A tryptophan preceded by two aspartates marks a loop on the target, a DUF488 domain-containing protein from Actinomycetes. The binder is a 122-residue nanobody (VHH) directed at this loop and the neighbouring helices. All structures and outcomes are computed rather than measured, with binding inferred from how the modelled interfaces score.

Target sequence: MTQKHQVQVRRAYDDPAQNDGTRILVDRIWPRGVSKDKAELDDWLKELAPSSDLRKWYSHDPDKFEEFSRRYRDELKDDDHAEAFKQLKEYAKKGKLTLITASKRDDISDATVLKHVLDGKNSN

Starting nanobody: QVQLQESGGGLVQPGGSLRLSCAASGFLSGYFISSWVRQAPGEGREWVSSITRRGGFTYYDDSVKGRFTIARDNVKNTLYLLMDSLKSDDTAVYYCTTSEGSGRRSTGGDVWGQGTQVTVSS

The predicted pose of the binder on its target:
Amino acid sequence: MTQKHQVQVRRAYDDPAQNDGTRILVDRIWPRGVSKDKAELDDWLKELAPSSDLRKWYSHDPDKFEEFSRRYRDELKDDDHAEAFKQLKEYAKKGKLTLITASKRDDISDATVLKHVLDGKNSN
Amino acid sequence: QVQLQESGGGLVQPGGSLRLSCAASGFLSGYFISSWVRQAPGEGREWVSSITRRGGFTYYDDSVKGRFTIARDNVKNTLYLLMDSLKSDDTAVYYCTTSEGSGRRSTGGDVWGQGTQVTVSS
Repeated sequence: MTQKHQVQVRRAYDDPAQNDGTRILVDRIWPRGVSKDKAELDDWLKELAPSSDLRKWYSHDPDKFEEFSRRYRDELKDDDHAEAFKQLKEYAKKGKLTLITASKRDDISDATVLKHVLDGKNSN
Repeated sequence: QVQLQESGGGLVQPGGSLRLSCAASGFLSGYFISSWVRQAPGEGREWVSSITRRGGFTYYDDSVKGRFTIARDNVKNTLYLLMDSLKSDDTAVYYCTTSEGSGRRSTGGDVWGQGTQVTVSS
């Protein structure tokens, strides 16, 4: 049975909105120039970020996004990511979830893959 | 740099109650998870409870669920643990801790207090 979640992606550089619900940063590194106080984050799940090898291979190349999505979905199941992904699913079950990323192309970011997984999509 | 100081420990009878406090000096703005962790003599650290910075999510070890309540007051920079129905197994030094992130249910914190002793005996 597919559970409906309200999940959105927003950039770390956008002002927080009152209706963002739970705000979770999913980047490995803290976004440059973003005040931790003003970010209004509930958690920082840096362990969710793609492995260094996958990130370097991908380099945000739009032609690679489909393959990136497949590999990243596999990484979410490994020992390094599984506990953080479980925590993210718990956040999504309790209310609206906003995934925060510094990525300029958030539509081809790991945050968008996470949104698609939480939405119940089997591919990007 | 943030510093943490626990208080409120003591000697109580089984079934008794205590309220632990953890005062923070400095801003907690970069620390998104705050936790209580306990350690009995000769044993490893045991995670007890966690709360998110904005207070929207609380987590408890099964051994304390329903008996302990974690809370935070961001105006006073203070973390609390209300402990009810205390058992001898709850005897331990209780530490507050906080971290920049990285989940809940963890004994790994970036900043630690010095601890406060809780002793439950008849």

Numbering is sequential along each chain, not an antibody scheme. The first mutant is S29Y, at a CDR1 serine that rests against target Asp37. The change is predicted to be neutral, and the starting design remains the running best. The tyrosine reaches target Lys36 as well as Asp37, and binder Arg104 gains bonds to target Asp43 and Tyr91, all without evident benefit.

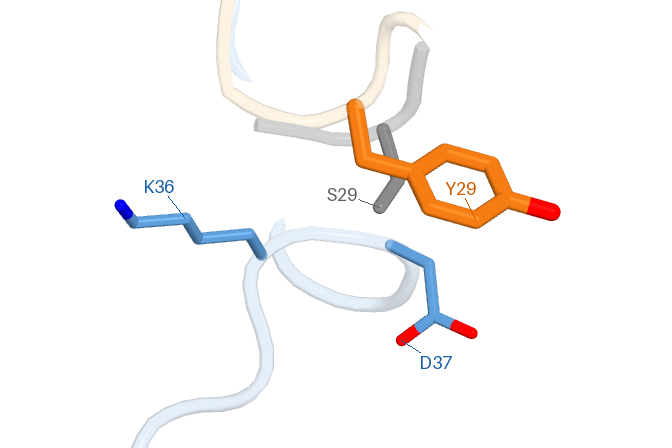
S29Y beside target Lys36 and Asp37, with the old side chain gray, the new one orange and target residues blue. Dashes in these pictures mark polar contacts in a single prediction; the text counts only contacts that most of the models share.

G55L replaces a CDR2 glycine that has no consistent target contact. It is predicted to strengthen binding and becomes the running best. The leucine lies against target Thr22 and Asp42, probably covering surface that glycine leaves unused. Binder Ser29 and Arg54 gain hydrogen bonds to target Asp37 and the Gly21 backbone, respectively, and binder Tyr59 meets target Lys94.

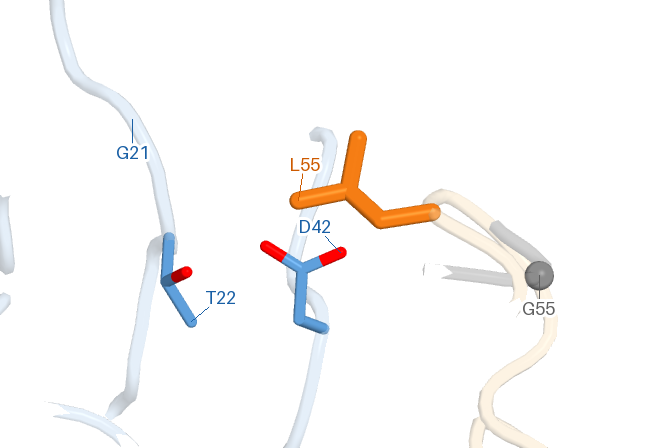
G55L with target Gly21, Thr22 and Asp42.

S29G/G101A alters the serine bonded to target Asp37 and a CDR3 glycine that grazes target Asp43 and Trp44. The mutant scores far below the running best, and its complex cannot be modelled reliably. Position 101 may need glycine's small size or backbone freedom, although the two changes cannot be separated.

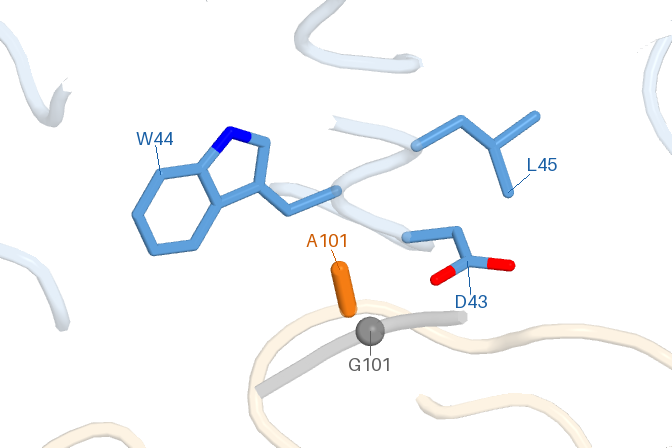
G101A overlaid on the earlier design's pose, with target Asp43, Trp44 and Leu45.

F32E/F57W changes two phenylalanines: binder Phe32 contacts target Trp30 and Leu41 through Trp44, while binder Phe57 contacts target Thr22, Tyr91 and Lys94. A much weaker binder is expected. No dependable pose emerges, but a glutamate beside the target's paired aspartates would plausibly be repelled.

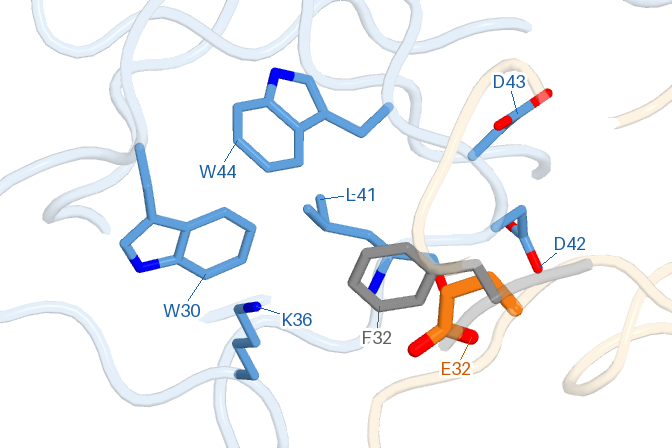
F32E with target Trp30, Lys36 and Leu41 through Trp44.

S29K/G101D puts charges at the serine facing target Asp37 and the glycine near target Asp43 and Trp44. The pair is predicted to be strongly deleterious. The nanobody's placement is uncertain, though crowding or repulsion near target Asp43 could contribute.

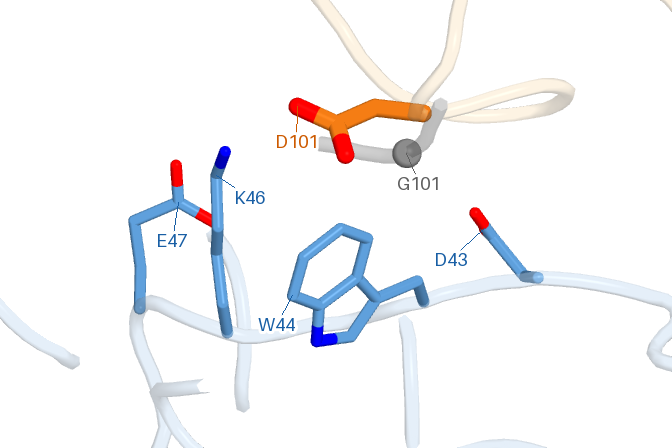
G101D with target Asp43, Trp44, Lys46 and Glu47.

F57E exchanges the CDR2 ring lying against target Thr22, Tyr91 and Lys94 for an acid. This mutant is predicted to bind more weakly. The glutamate forms a salt bridge with target Lys94, which apparently does not repay the lost aromatic packing, perhaps because water competes for both charges.

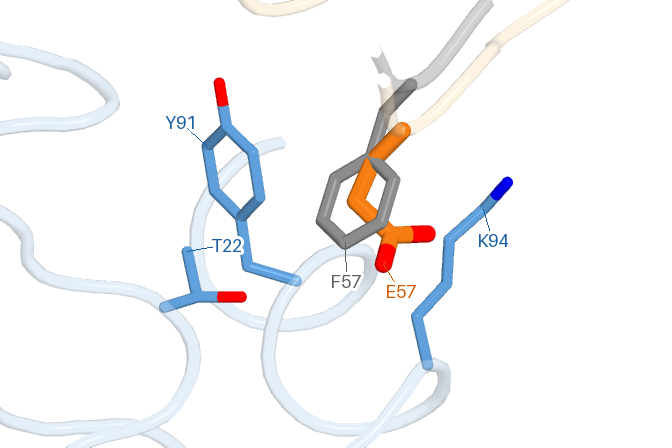
F57E with target Thr22, Tyr91 and Lys94.

In S29N/S102H, the first serine replaced hydrogen-bonds to target Asp37, and the second to target Glu47 and the Trp44 backbone. The result scores far below the running best. The asparagine makes no lasting contact, while the histidine keeps the main-chain pairing and the bond to target Glu47. Despite new CDR2 contacts, binder Phe32 loses target Trp30, Leu41 and Asp42, suggesting that CDR1 has shifted unfavorably.

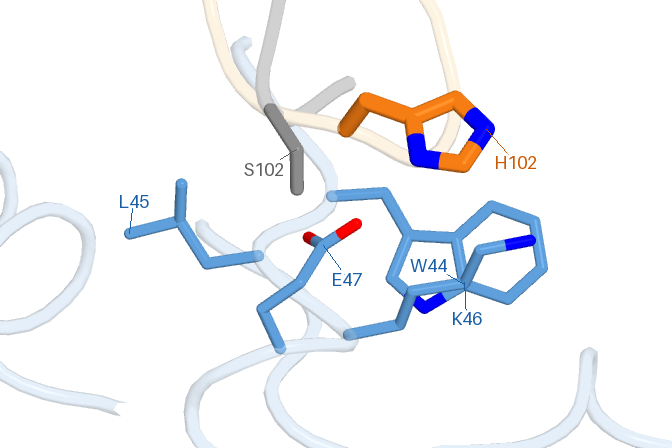
S102H with target Trp44 through Glu47.

I33R/E100K replaces an isoleucine touching target Asp43 and a glutamate that pairs with target Lys36 and leans on Trp44. Predicted binding is much weaker. The model settles on no clear arrangement, but turning a salt bridge into a meeting of like charges is a likely contributor.

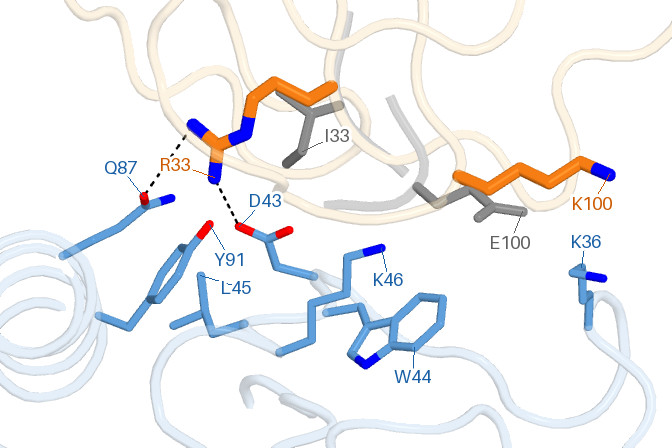
I33R/E100K with target residues including Lys36, Asp43 and Trp44.

Y59L/G101L places leucines at the CDR2 tyrosine contacting target Lys94 and the glycine skirting target Asp43 and Trp44. The combination is predicted to be highly deleterious and yields no trustworthy pose. Every replacement of binder Gly101 fares similarly, consistent with limited room, but each comes with a second change.

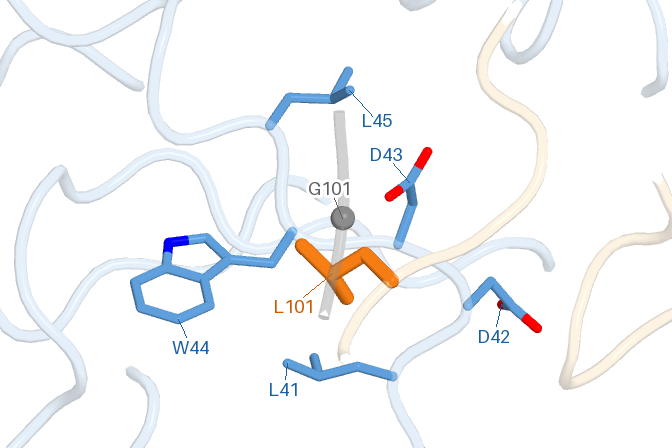
G101L overlaid on the earlier design's pose, with target Leu41 through Leu45.

E100I alone removes the CDR3 carboxylate that pairs with target Lys36 beside Trp44. It is predicted to weaken binding greatly. Isoleucine still touches both residues but cannot form the salt bridge, so the charge appears to matter. Binder Phe32 also loses target Trp44, and binder Ser102 its bond to target Glu47.

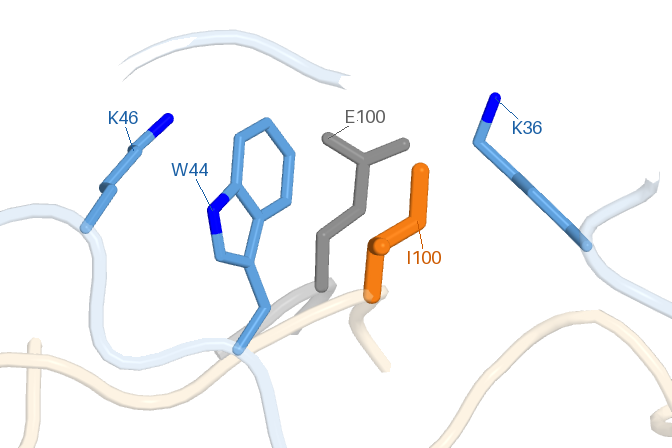
E100I with target Lys36, Trp44 and Lys46.

T52N/R104S changes a CDR2 threonine resting on target Tyr91 and a CDR3 arginine bonded to target Gln87, Glu90 and Tyr91. It scores about level with the running best and is not kept. The asparagine hydrogen-bonds to target Tyr91 and the Asp42 backbone, and the serine to target Gln87. Binder Arg54 trades its backbone partners, target Gly21 and Glu40, for Leu41. Gains and losses seem to cancel.

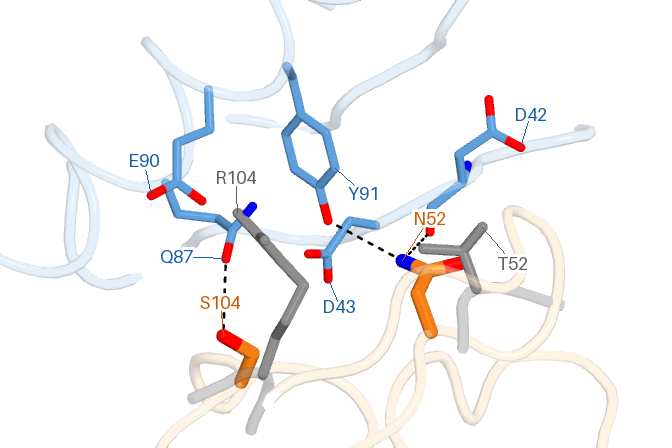
T52N/R104S with target Asp42, Asp43, Gln87, Glu90 and Tyr91.

G30L/F57Y alters a CDR1 glycine that brushes target Lys36 and the phenylalanine against target Thr22, Tyr91 and Lys94. The mutant is expected to be a weaker binder. The leucine remains peripheral, and the tyrosine keeps target Tyr91 and Lys94 but not Thr22. Either the added hydroxyl or a less flexible CDR1 could be responsible.

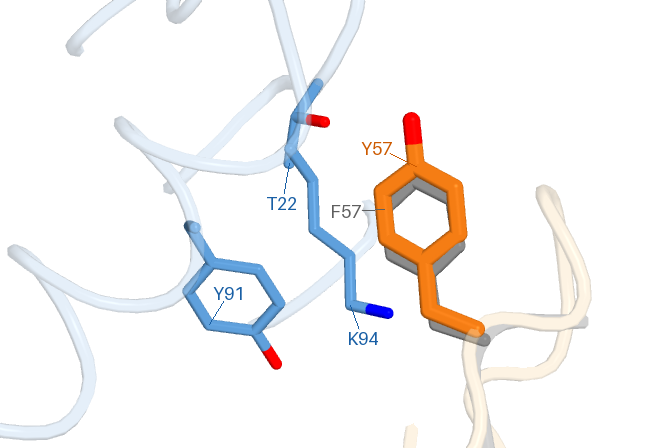
F57Y with target Thr22, Tyr91 and Lys94.

Y59K substitutes lysine for the tyrosine lying along target Lys94. On its own it scores far below the running best, leaving the binding mode unresolved. A ring can cover the hydrocarbon stem of the target lysine, whereas a second lysine probably repels it.

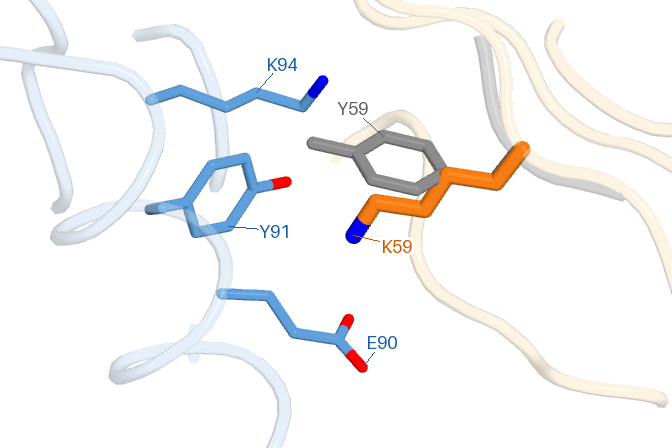
Y59K overlaid on the earlier design's pose, with target Glu90, Tyr91 and Lys94.

S29Y/F32L changes the serine bonded to target Asp37 and the ring spanning target Trp30 and Leu41 through Trp44. This mutant is predicted to bind more tightly and becomes the running best, retaining G55L. The tyrosine rests on target Asp37, and the leucine keeps target Leu41, Asp42 and Asp43 while giving up both tryptophans. The contacts do not explain the gain. S29Y is neutral in the starting design, which hints at a better fit for leucine, but F32L is never tested alone.

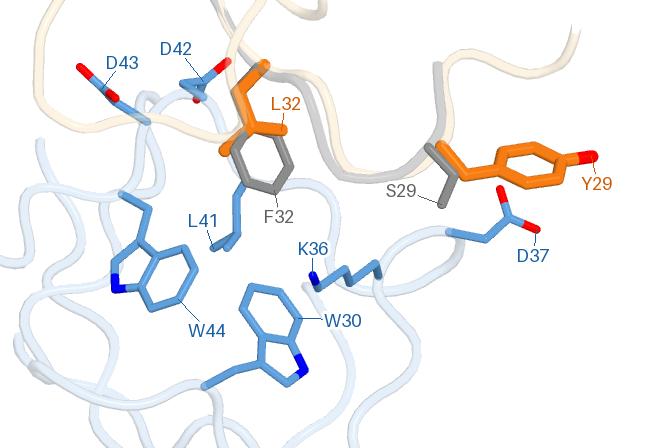
S29Y/F32L with target Trp30, Lys36, Asp37 and Leu41 through Trp44.

F57V/G103L shrinks the side chain against target Thr22, Tyr91 and Lys94 and enlarges a CDR3 glycine in glancing contact with target Asp43, Trp44, Leu45 and Gln87. A far weaker binder is expected, with no well-defined complex. Lost ring packing and a crowded CDR3 are both plausible causes.

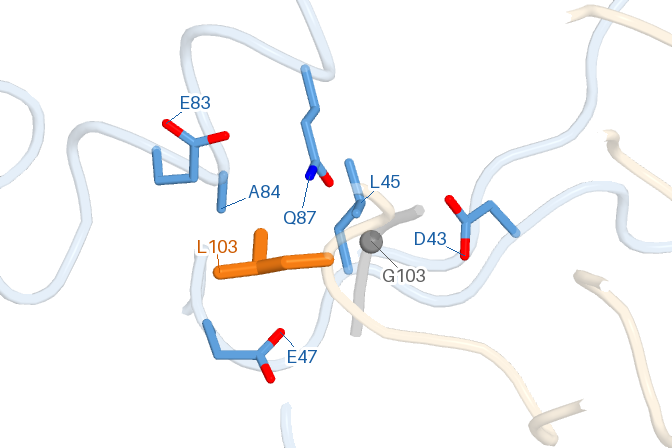
G103L with target residues including Asp43, Leu45 and Gln87.

S102G/R104T shortens two CDR3 residues: the serine bonded to target Trp44 and Glu47, and the arginine engaging target Gln87, Glu90 and Tyr91. The pair is predicted to be beneficial and is carried forward. The glycine preserves the main-chain pairing with target Trp44 and adds a backbone hydrogen bond to target Asp43. The threonine maintains the bonds to target Gln87, while binder Phe57 loses target Thr22. Smaller residues may let the loop seat more closely, though neither change can be credited individually.

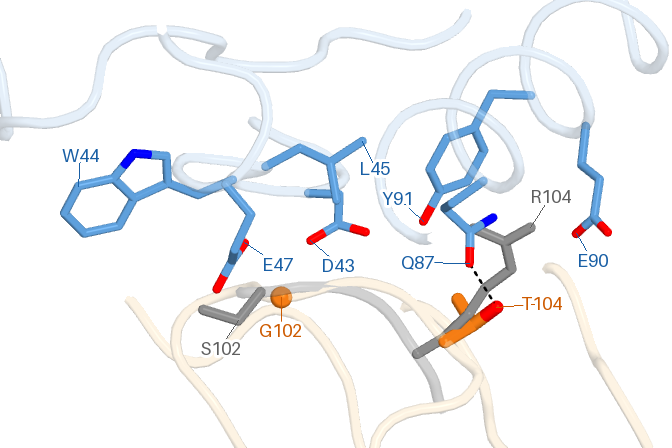
S102G/R104T with target residues including Asp43, Trp44, Glu47 and Gln87.

E100K/G103E replaces the glutamate paired with target Lys36 and the glycine whose backbone now bonds to target Asp43. It is predicted to weaken binding sharply. The new lysine sits close to target Lys36, and the new glutamate only skims target Glu47. The backbone bonds from binder positions 103 and 104 to target Asp43 and Gln87 disappear, so charge repulsion and a displaced loop may both contribute.

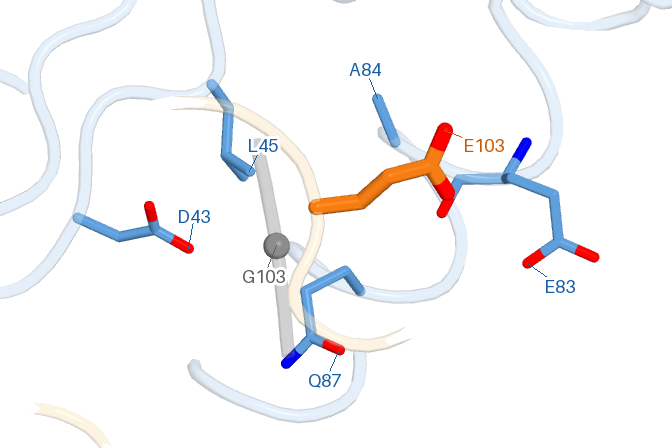
G103E with target Asp43, Leu45, Glu83, Ala84 and Gln87.

The best design overall is S29Y/F32L/G55L/S102G/R104T, which scores far above the start and has a confidently predicted interface.

Final sequence: QVQLQESGGGLVQPGGSLRLSCAASGFLYGYLISSWVRQAPGEGREWVSSITRRLGFTYYDDSVKGRFTIARDNVKNTLYLLMDSLKSDDTAVYYCTTSEGGGTRSTGGDVWGQGTQVTVSS

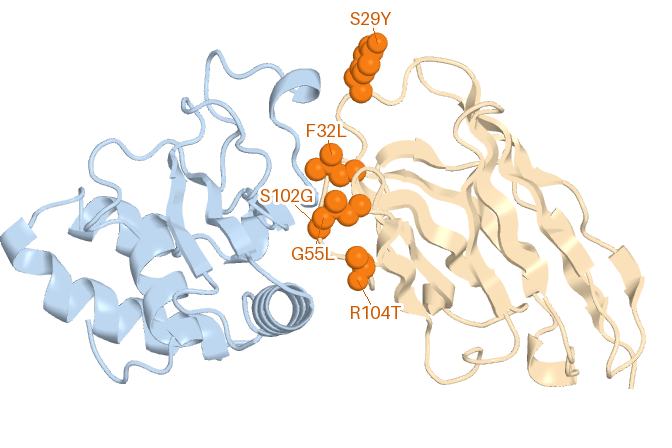
The final complex, with the target pale blue, the binder pale orange and side chains that differ from the start as orange spheres.

The predictions favor a binder with glutamate at 100 facing target Lys36, followed by a compact, glycine-rich stretch at 101 to 103 whose backbone bonds to target Asp43 and Trp44. A small polar residue at 104 appears sufficient for target Gln87, with binder Arg105 pairing with target Glu90. In CDR2, they favor leucine at 55 against target Thr22 and Asp42, phenylalanine at 57 against target Tyr91 and Lys94, and tyrosine at 59 along the same lysine. Binder Arg54, never varied, supplies a salt bridge to target Asp42. In CDR1, nonpolar side chains at 32 and 33 cover target Leu41 through Asp43, and position 29 accepts serine or tyrosine.

The clearest things to avoid, each shown by a single change, are removing the acid at 100, putting an acid at 57 and putting lysine at 59. Side chains at 101 or 103 and charges at 32 or 33 also appear disfavored, although that evidence comes only from paired changes.